Q: The target is the membrane-bound lysozyme inhibitor of c-type lysozyme from Alphaproteobacteria.

Target sequence: MTMKAMLLMALLPASAAIADETEYLCTSEINGEIIQIFQDADRSEARLVVQNTEGAASVAHGLDGVTFIHIKTDEVWTLALHFPTMTYELSTHGATSIEDHGHCTKRG

Starting nanobody, numbered sequentially: QVQLVESGGGLVQAGGSLRLSCAASGFTFSLAFMAWFRRAPGKEREFVAAILLGNGKTFYTDSVKGRFTISRDHAKNTVSLQMNSLRPEDTAVYYCATLSYYDRRFYWGQGTRVTVSA

Predicted structure:
Amino acid sequence: MTMKAMLLMALLPASAAIADETEYLCTSEINGEIIQIFQDADRSEARLVVQNTEGAASVAHGLDGVTFIHIKTDEVWTLALHFPTMTYELSTHGATSIEDHGHCTKRG
Amino acid sequence: QVQLVESGGGLVQAGGSLRLSCAASGFTFSLAFMAWFRRAPGKEREFVAAILLGNGKTFYTDSVKGRFTISRDHAKNTVSLQMNSLRPEDTAVYYCATLSYYDRRFYWGQGTRVTVSA
Repeated sequence: MTMKAMLLMALLPASAAIADETEYLCTSEINGEIIQIFQDADRSEARLVVQNTEGAASVAHGLDGVTFIHIKTDEVWTLALHFPTMTYELSTHGATSIEDHGHCTKRG
Repeated sequence: QVQLVESGGGLVQAGGSLRLSCAASGFTFSLAFMAWFRRAPGKEREFVAAILLGNGKTFYTDSVKGRFTISRDHAKNTVSLQMNSLRPEDTAVYYCATLSYYDRRFYWGQGTRVTVSA
């Protein structure tokens, strides 16, 4: 699997209302994988898209960023986005245990 | 710099109940959620239940829905897991976990053992 193939899949995001949704495009510094985040207008919910798999996430707001929390039957994903640097830290816990980090850009 | 301490584990017969508690201390102002995971012998750690501390929304793995209830005590930075109708397959070490959105770290307790005998 190449980074170019992953980028092509990430370039096919779901359509979103421009005024009502915020999109972040995040790129892993470890493997180049793309994570798309679509945060709802009320800022409490989001959708995470990784490798064509979409999952609902809840949002925890902080002073300098937000954390997206995706809870599945066998694992928890947390993606913490730091606004001053636009860096993210992703961890998964449960069936898998993955740590990742990278940079995001705001689109829209 | 968050510390989590679990309590309430023990030995119980199938069909019985236990209540686990998890107390958070340290830098607790920015915890995003509190959760329970478990690890059975020879198995991977699996998610059990979670509660979001901002809005109280709860989540459960399918095998515990209707039997387990997660709740929080706002005054003590404490969450509890009420486990009813216990089965031998619920036997595991139960871990409390949290995420601090301020320092972006996931924290684990040391675990409390639950043994459900037939």

A: All structures and binding outcomes here are computed predictions, and none comes from an assay.

Q: What does changing binder alanine 50 to phenylalanine do?

A: The candidate roughly matches the start in silico, so the start remains the working design. In CDR2, Ala50 only grazes target Ile71, while the ring rests against Ile69 and Ile71. Binder Phe33, Phe37 and Phe47 lose contacts, which may offset that gain.

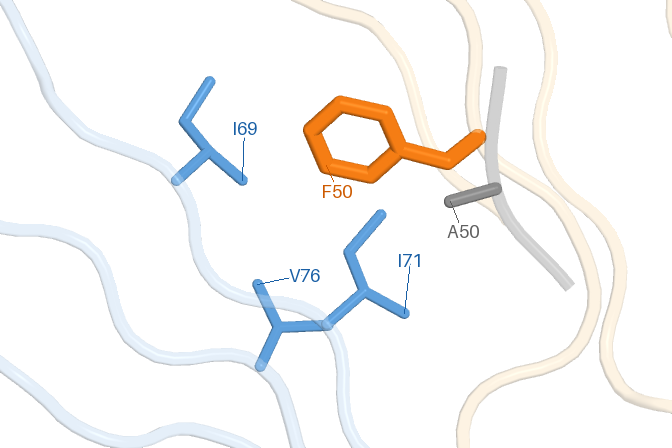
Alanine 50 to phenylalanine beside target Ile69, Ile71 and Val76, with the old side chain gray, the new orange and target residues blue. These views use one predicted model apiece and draw its polar contacts as dashes; only those that persist from model to model count as bonds in the text.

Q: What about phenylalanine 29 to serine, leucine 99 to tyrosine and arginine 104 to aspartate?

A: This candidate outperforms the working design in silico and replaces it. In CDR3, Tyr99 covers target Thr67 and Thr78 as leucine does, while Asp104 keeps target Ala80 but gives up arginine's salt bridge to Glu89. Neither residue at CDR1 position 29 makes a lasting contact. No single edit can take the credit.

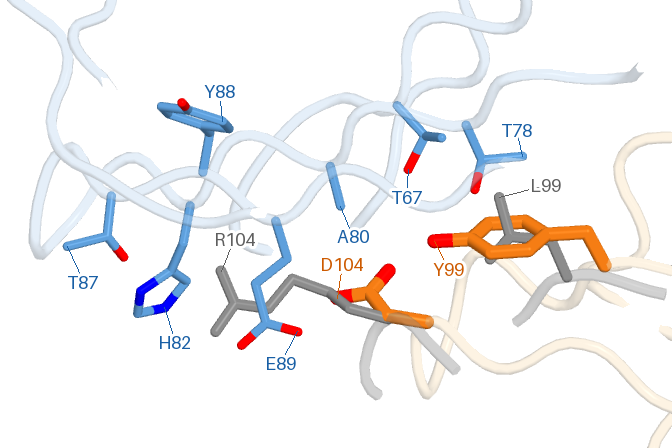
Arginine 104 to aspartate and leucine 99 to tyrosine, with target Thr67, Thr78, Ala80 and Glu89.

Q: And phenylalanine 106 to glutamate?

A: It underperforms badly in silico and is dropped. Phe106, in CDR3, lies against target Thr78 and His93, whereas the candidate has no reliable placement. Burying a charge there is probably costly.

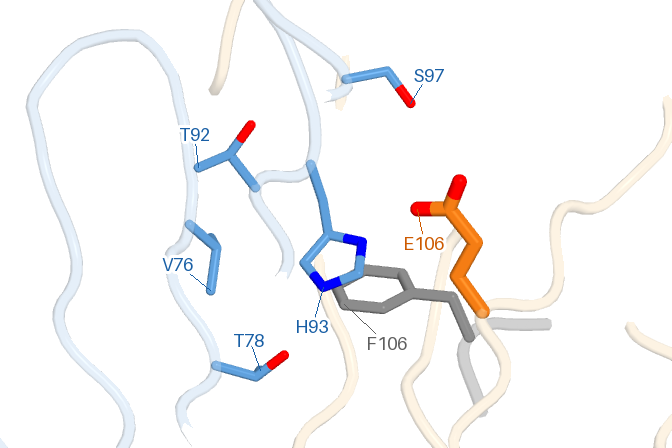
Phenylalanine 106 to glutamate near target Thr78 and His93.

Q: How do leucine 52 to alanine, aspartate 104 to glutamine and phenylalanine 106 to serine fare?

A: Together they greatly underperform the working design in silico, so it stays. Beforehand, CDR2's Leu52 meets target Ile71, Asp104 meets target Ala80, and Phe106 covers target Thr78 and His93. Afterward, no convincing complex emerges, perhaps because so much nonpolar surface is removed.

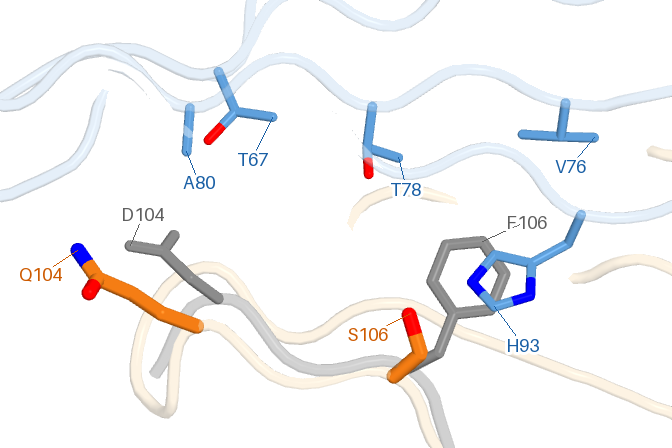
Phenylalanine 106 to serine and aspartate 104 to glutamine, overlaid on the earlier pose near target Thr78, Ala80 and His93.

Q: What follows from alanine 50 to tryptophan with phenylalanine 59 to leucine?

A: The pair underperforms sharply in silico and is set aside. Both CDR2 positions originally face target Ile71, with Phe59 making the firmer contact. The candidate cannot be placed with confidence; crowding at 50 or losing the ring at 59 could be responsible.

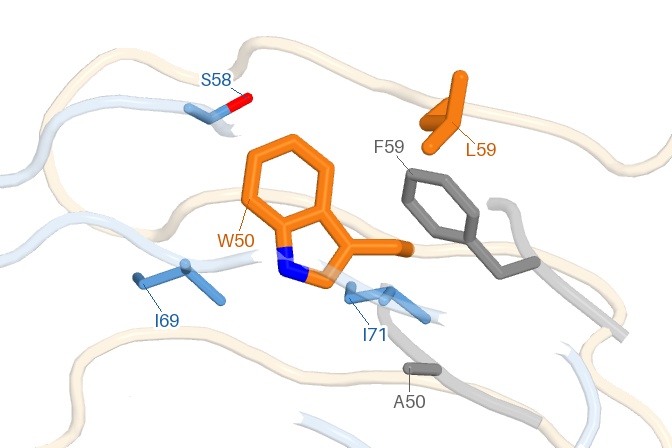
Alanine 50 to tryptophan and phenylalanine 59 to leucine, with target Ile69 and Ile71.

Q: And leucine 52 to phenylalanine alone?

A: In silico it underperforms by a wide margin, so leucine stays. Leu52 touches target Ile71, but with phenylalanine the binding arrangement is uncertain. The rigid ring may fit poorly despite being hydrophobic.

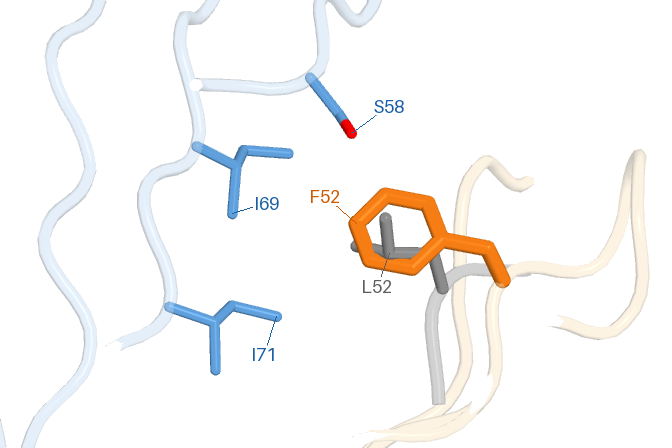
Leucine 52 to phenylalanine near target Ser58, Ile69 and Ile71.

Q: What about serine 29 to phenylalanine with tyrosine 101 to leucine?

A: The candidate outperforms in silico and becomes the working design. Position 29 still has no stable contact. In CDR3, Tyr101 lies along target Ala60, His61 and Gly62, while Leu101 sits against Ala60 and Thr67. Leucine may suit those small side chains better, though the edits are not separated.

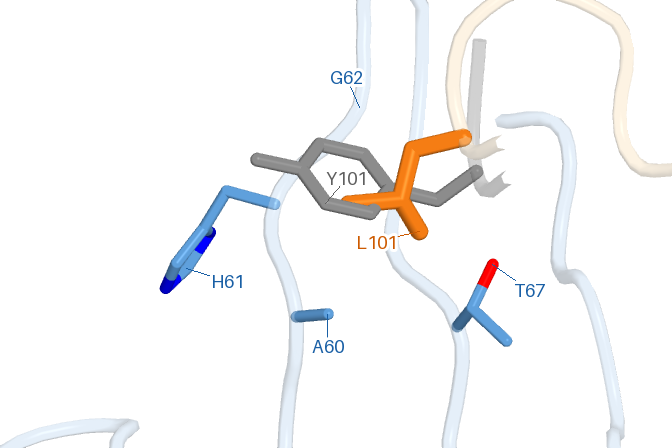
Tyrosine 101 to leucine among target Ala60, His61, Gly62 and Thr67.

Q: How about phenylalanine 33 to tryptophan, leucine 52 to tryptophan and tyrosine 99 to threonine?

A: They underperform heavily in silico, and none is kept. In the working design, CDR1's Phe33 nestles against target Ile69, Val76 and Thr78, Leu52 skims the surface nearby, and Tyr99 covers target Thr67 and Thr78. The candidate yields no dependable pose. Added bulk or lost coverage might explain that.

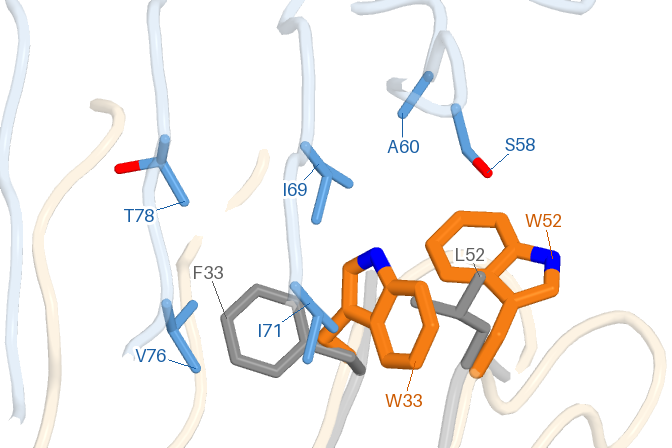
Phenylalanine 33 and leucine 52 to tryptophan, overlaid on the earlier pose near target Ile69, Ile71 and Val76.

Q: What happens with lysine 57 to arginine, leucine 101 to tyrosine and phenylalanine 106 to leucine?

A: The working design stays, as this candidate strongly underperforms it in silico. CDR2 position 57 holds no steady contact either way, and Tyr101 trades target Thr67 for His61. Leu106 keeps target His93 but loses Thr78 and Ser91, while binder Trp108 also leaves His93. Looser packing there may contribute.

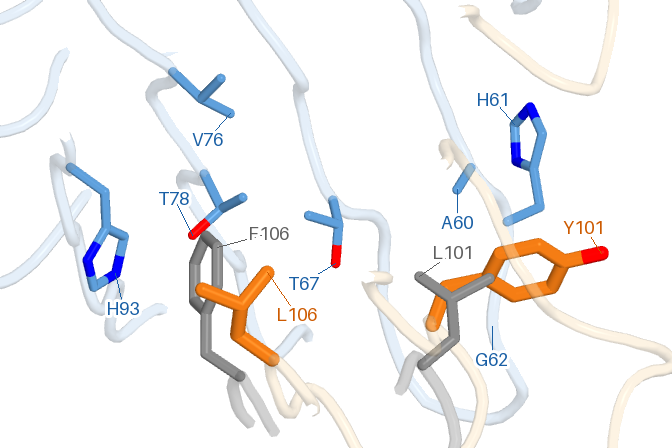
Leucine 101 to tyrosine and phenylalanine 106 to leucine, with target Ala60, His61, Thr78 and His93.

Q: And phenylalanine 106 to methionine?

A: This edit outperforms in silico and is carried forward. Met106 also keeps only target His93, but binder Trp108 holds its contact and Tyr99 gains a hydrogen bond to target Thr67. The flexible nonpolar chain may let its neighbours settle more favorably.

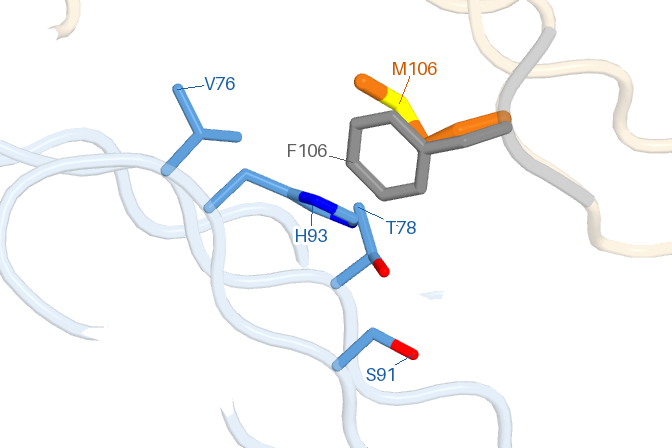
Phenylalanine 106 to methionine near target Thr78, Ser91 and His93.

Q: What does phenylalanine 59 to valine do?

A: It underperforms severely in silico, so phenylalanine remains. Both side chains touch target Ile71. Binder Ala50 and Leu52 now close on that residue too, while binder Asp62 loses target Thr73. These shifts hardly explain so large a drop, though valine probably covers the isoleucine less fully.

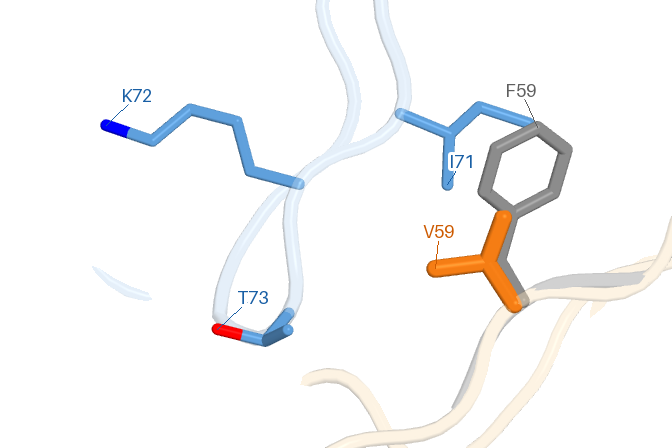
Phenylalanine 59 to valine beside target Ile71, Lys72 and Thr73.

Q: And phenylalanine 59 to tryptophan, leucine 101 to tryptophan and aspartate 104 to glutamine?

A: In silico the combination greatly underperforms and is discarded. Trp59 stays on target Ile71, hydrogen-bonds to its backbone and reaches Lys72. Trp101 adds target Gly62 to Ala60, and Gln104 keeps target Ala80. However, framework Phe37 and Asp62 lose target Val76 and Thr73 respectively, so the larger rings may unseat the binder elsewhere.

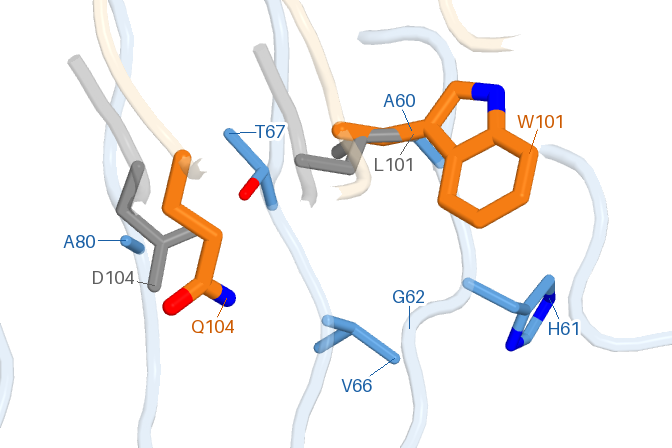
Leucine 101 to tryptophan and aspartate 104 to glutamine, with target Ala60, Gly62 and Ala80.

Q: How does leucine 101 to isoleucine with methionine 106 to glutamine compare?

A: It underperforms the working design by a long way in silico and is not adopted. Leu101 and Met106 rest on target Ala60 and His93 respectively, but the edited binder has no trustworthy pose. Either branching nearer the backbone at 101 or polarity at 106 could be the cause.

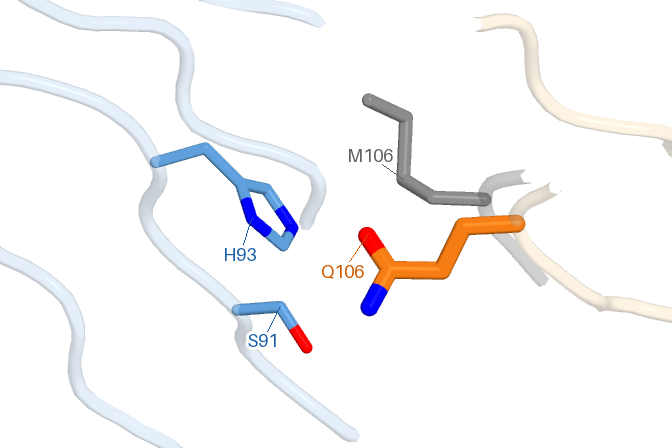
Methionine 106 to glutamine, overlaid on the earlier pose near target Ser91 and His93.

Q: What about alanine 50 to aspartate?

A: Alanine stays, because the candidate underperforms drastically in silico. Ala50 brushes target Ile71, and with aspartate no clear docking is predicted. A carboxylate beside this hydrophobic patch would probably shed water without finding a polar partner.

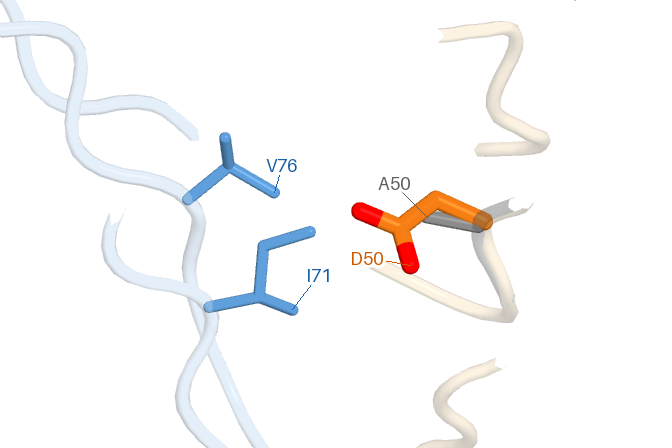
Alanine 50 to aspartate, overlaid on the earlier pose near target Ile71 and Val76.

Q: And phenylalanine 33 to tyrosine?

A: It comes out about level in silico, leaving the working design unchanged. The ring still meets target Ile69 and Val76, and a hydrogen bond replaces the packing against Thr78. Binder Tyr99 loses its hold on target Thr67, possibly cancelling any benefit.

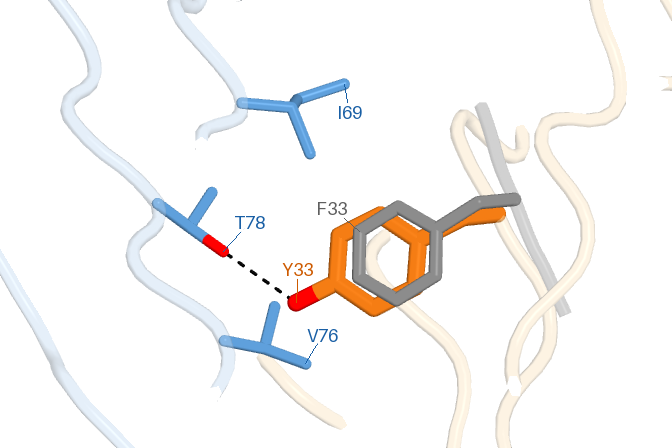
Phenylalanine 33 to tyrosine with target Ile69, Val76 and Thr78.

Q: What comes of aspartate 104 to arginine?

A: Performance in silico is essentially unchanged, and aspartate is retained. Either residue touches target Ala80, and arginine does not recover its salt bridge to target Glu89. Charge seems to matter little here.

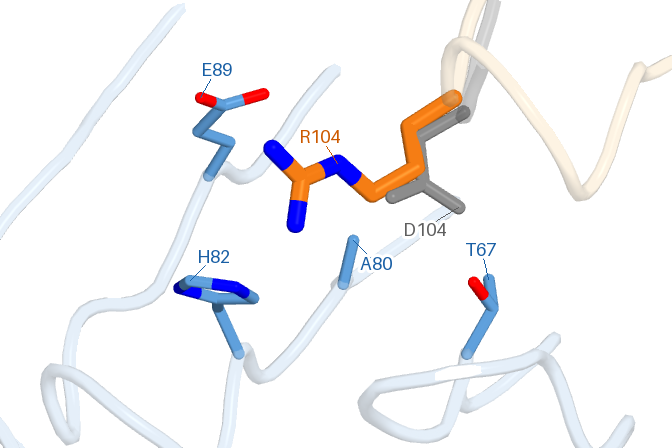
Aspartate 104 to arginine near target Ala80, His82 and Glu89.

Q: How do alanine 32 to valine, phenylalanine 59 to tyrosine and tyrosine 99 to isoleucine fare?

A: They underperform steeply in silico and are left out. Beforehand, CDR1's Ala32 lightly touches target Ala60 and Ile69, Phe59 covers target Ile71, and Tyr99 hydrogen-bonds to target Thr67. Isoleucine's side chain cannot make that bond, but without a credible pose the cause stays open.

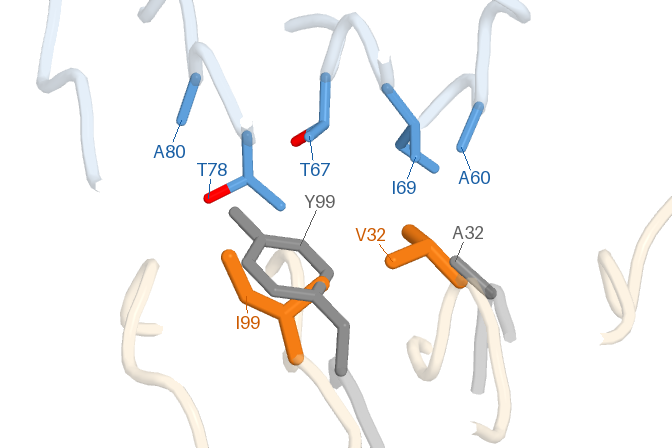
Tyrosine 99 to isoleucine and alanine 32 to valine, with target Ala60, Thr67, Ile69 and Thr78.

Q: Which design ranks highest overall?

A: The one carrying leucine 99 to tyrosine, tyrosine 101 to leucine, arginine 104 to aspartate and phenylalanine 106 to methionine, all in CDR3. It far outperforms the start in silico, and its interface is predicted with confidence.

Final sequence: QVQLVESGGGLVQAGGSLRLSCAASGFTFSLAFMAWFRRAPGKEREFVAAILLGNGKTFYTDSVKGRFTISRDHAKNTVSLQMNSLRPEDTAVYYCATYSLYDDRMYWGQGTRVTVSA

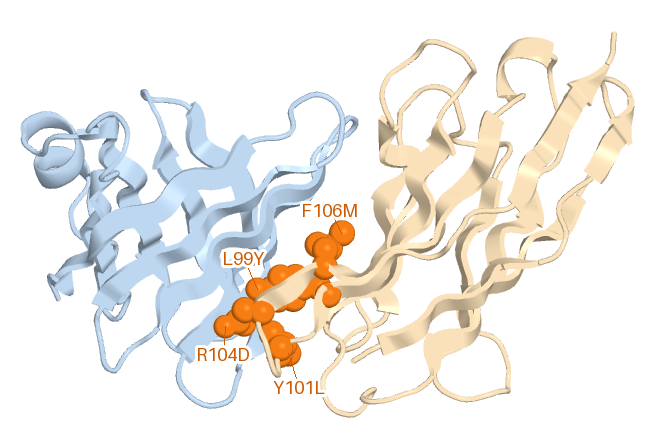
The whole final complex, with the target pale blue, the binder pale orange and side chains that differ from the start as orange spheres.

Q: What does this target want from a binder?

A: The predictions favor aromatic cover over the target's hydrophobic strand residues Ile69, Ile71 and Val76, supplied by binder Phe33, Phe59 and framework Phe37 and Phe47. Tyrosine serves about equally at 33, but every candidate replacing Phe59 falls far behind, although only valine is tried alone. The framework also contributes Thr61 and Asp62 at target Thr73, and Trp108 at target His93.

In CDR3, they favor flexible, nonpolar methionine at 106 against target His93. Tyrosine at 99 over target Thr67 and Thr78, and leucine at 101 on target Ala60, also look suitable, though that evidence comes from combined edits. Position 104 accepts either charge.

They disfavor acidic side chains at binder positions 50 and 106, phenylalanine at 52 and valine at 59. Every candidate adding tryptophan also ranks poorly, always alongside other edits. A new contact is best judged together with what the rest of the interface loses.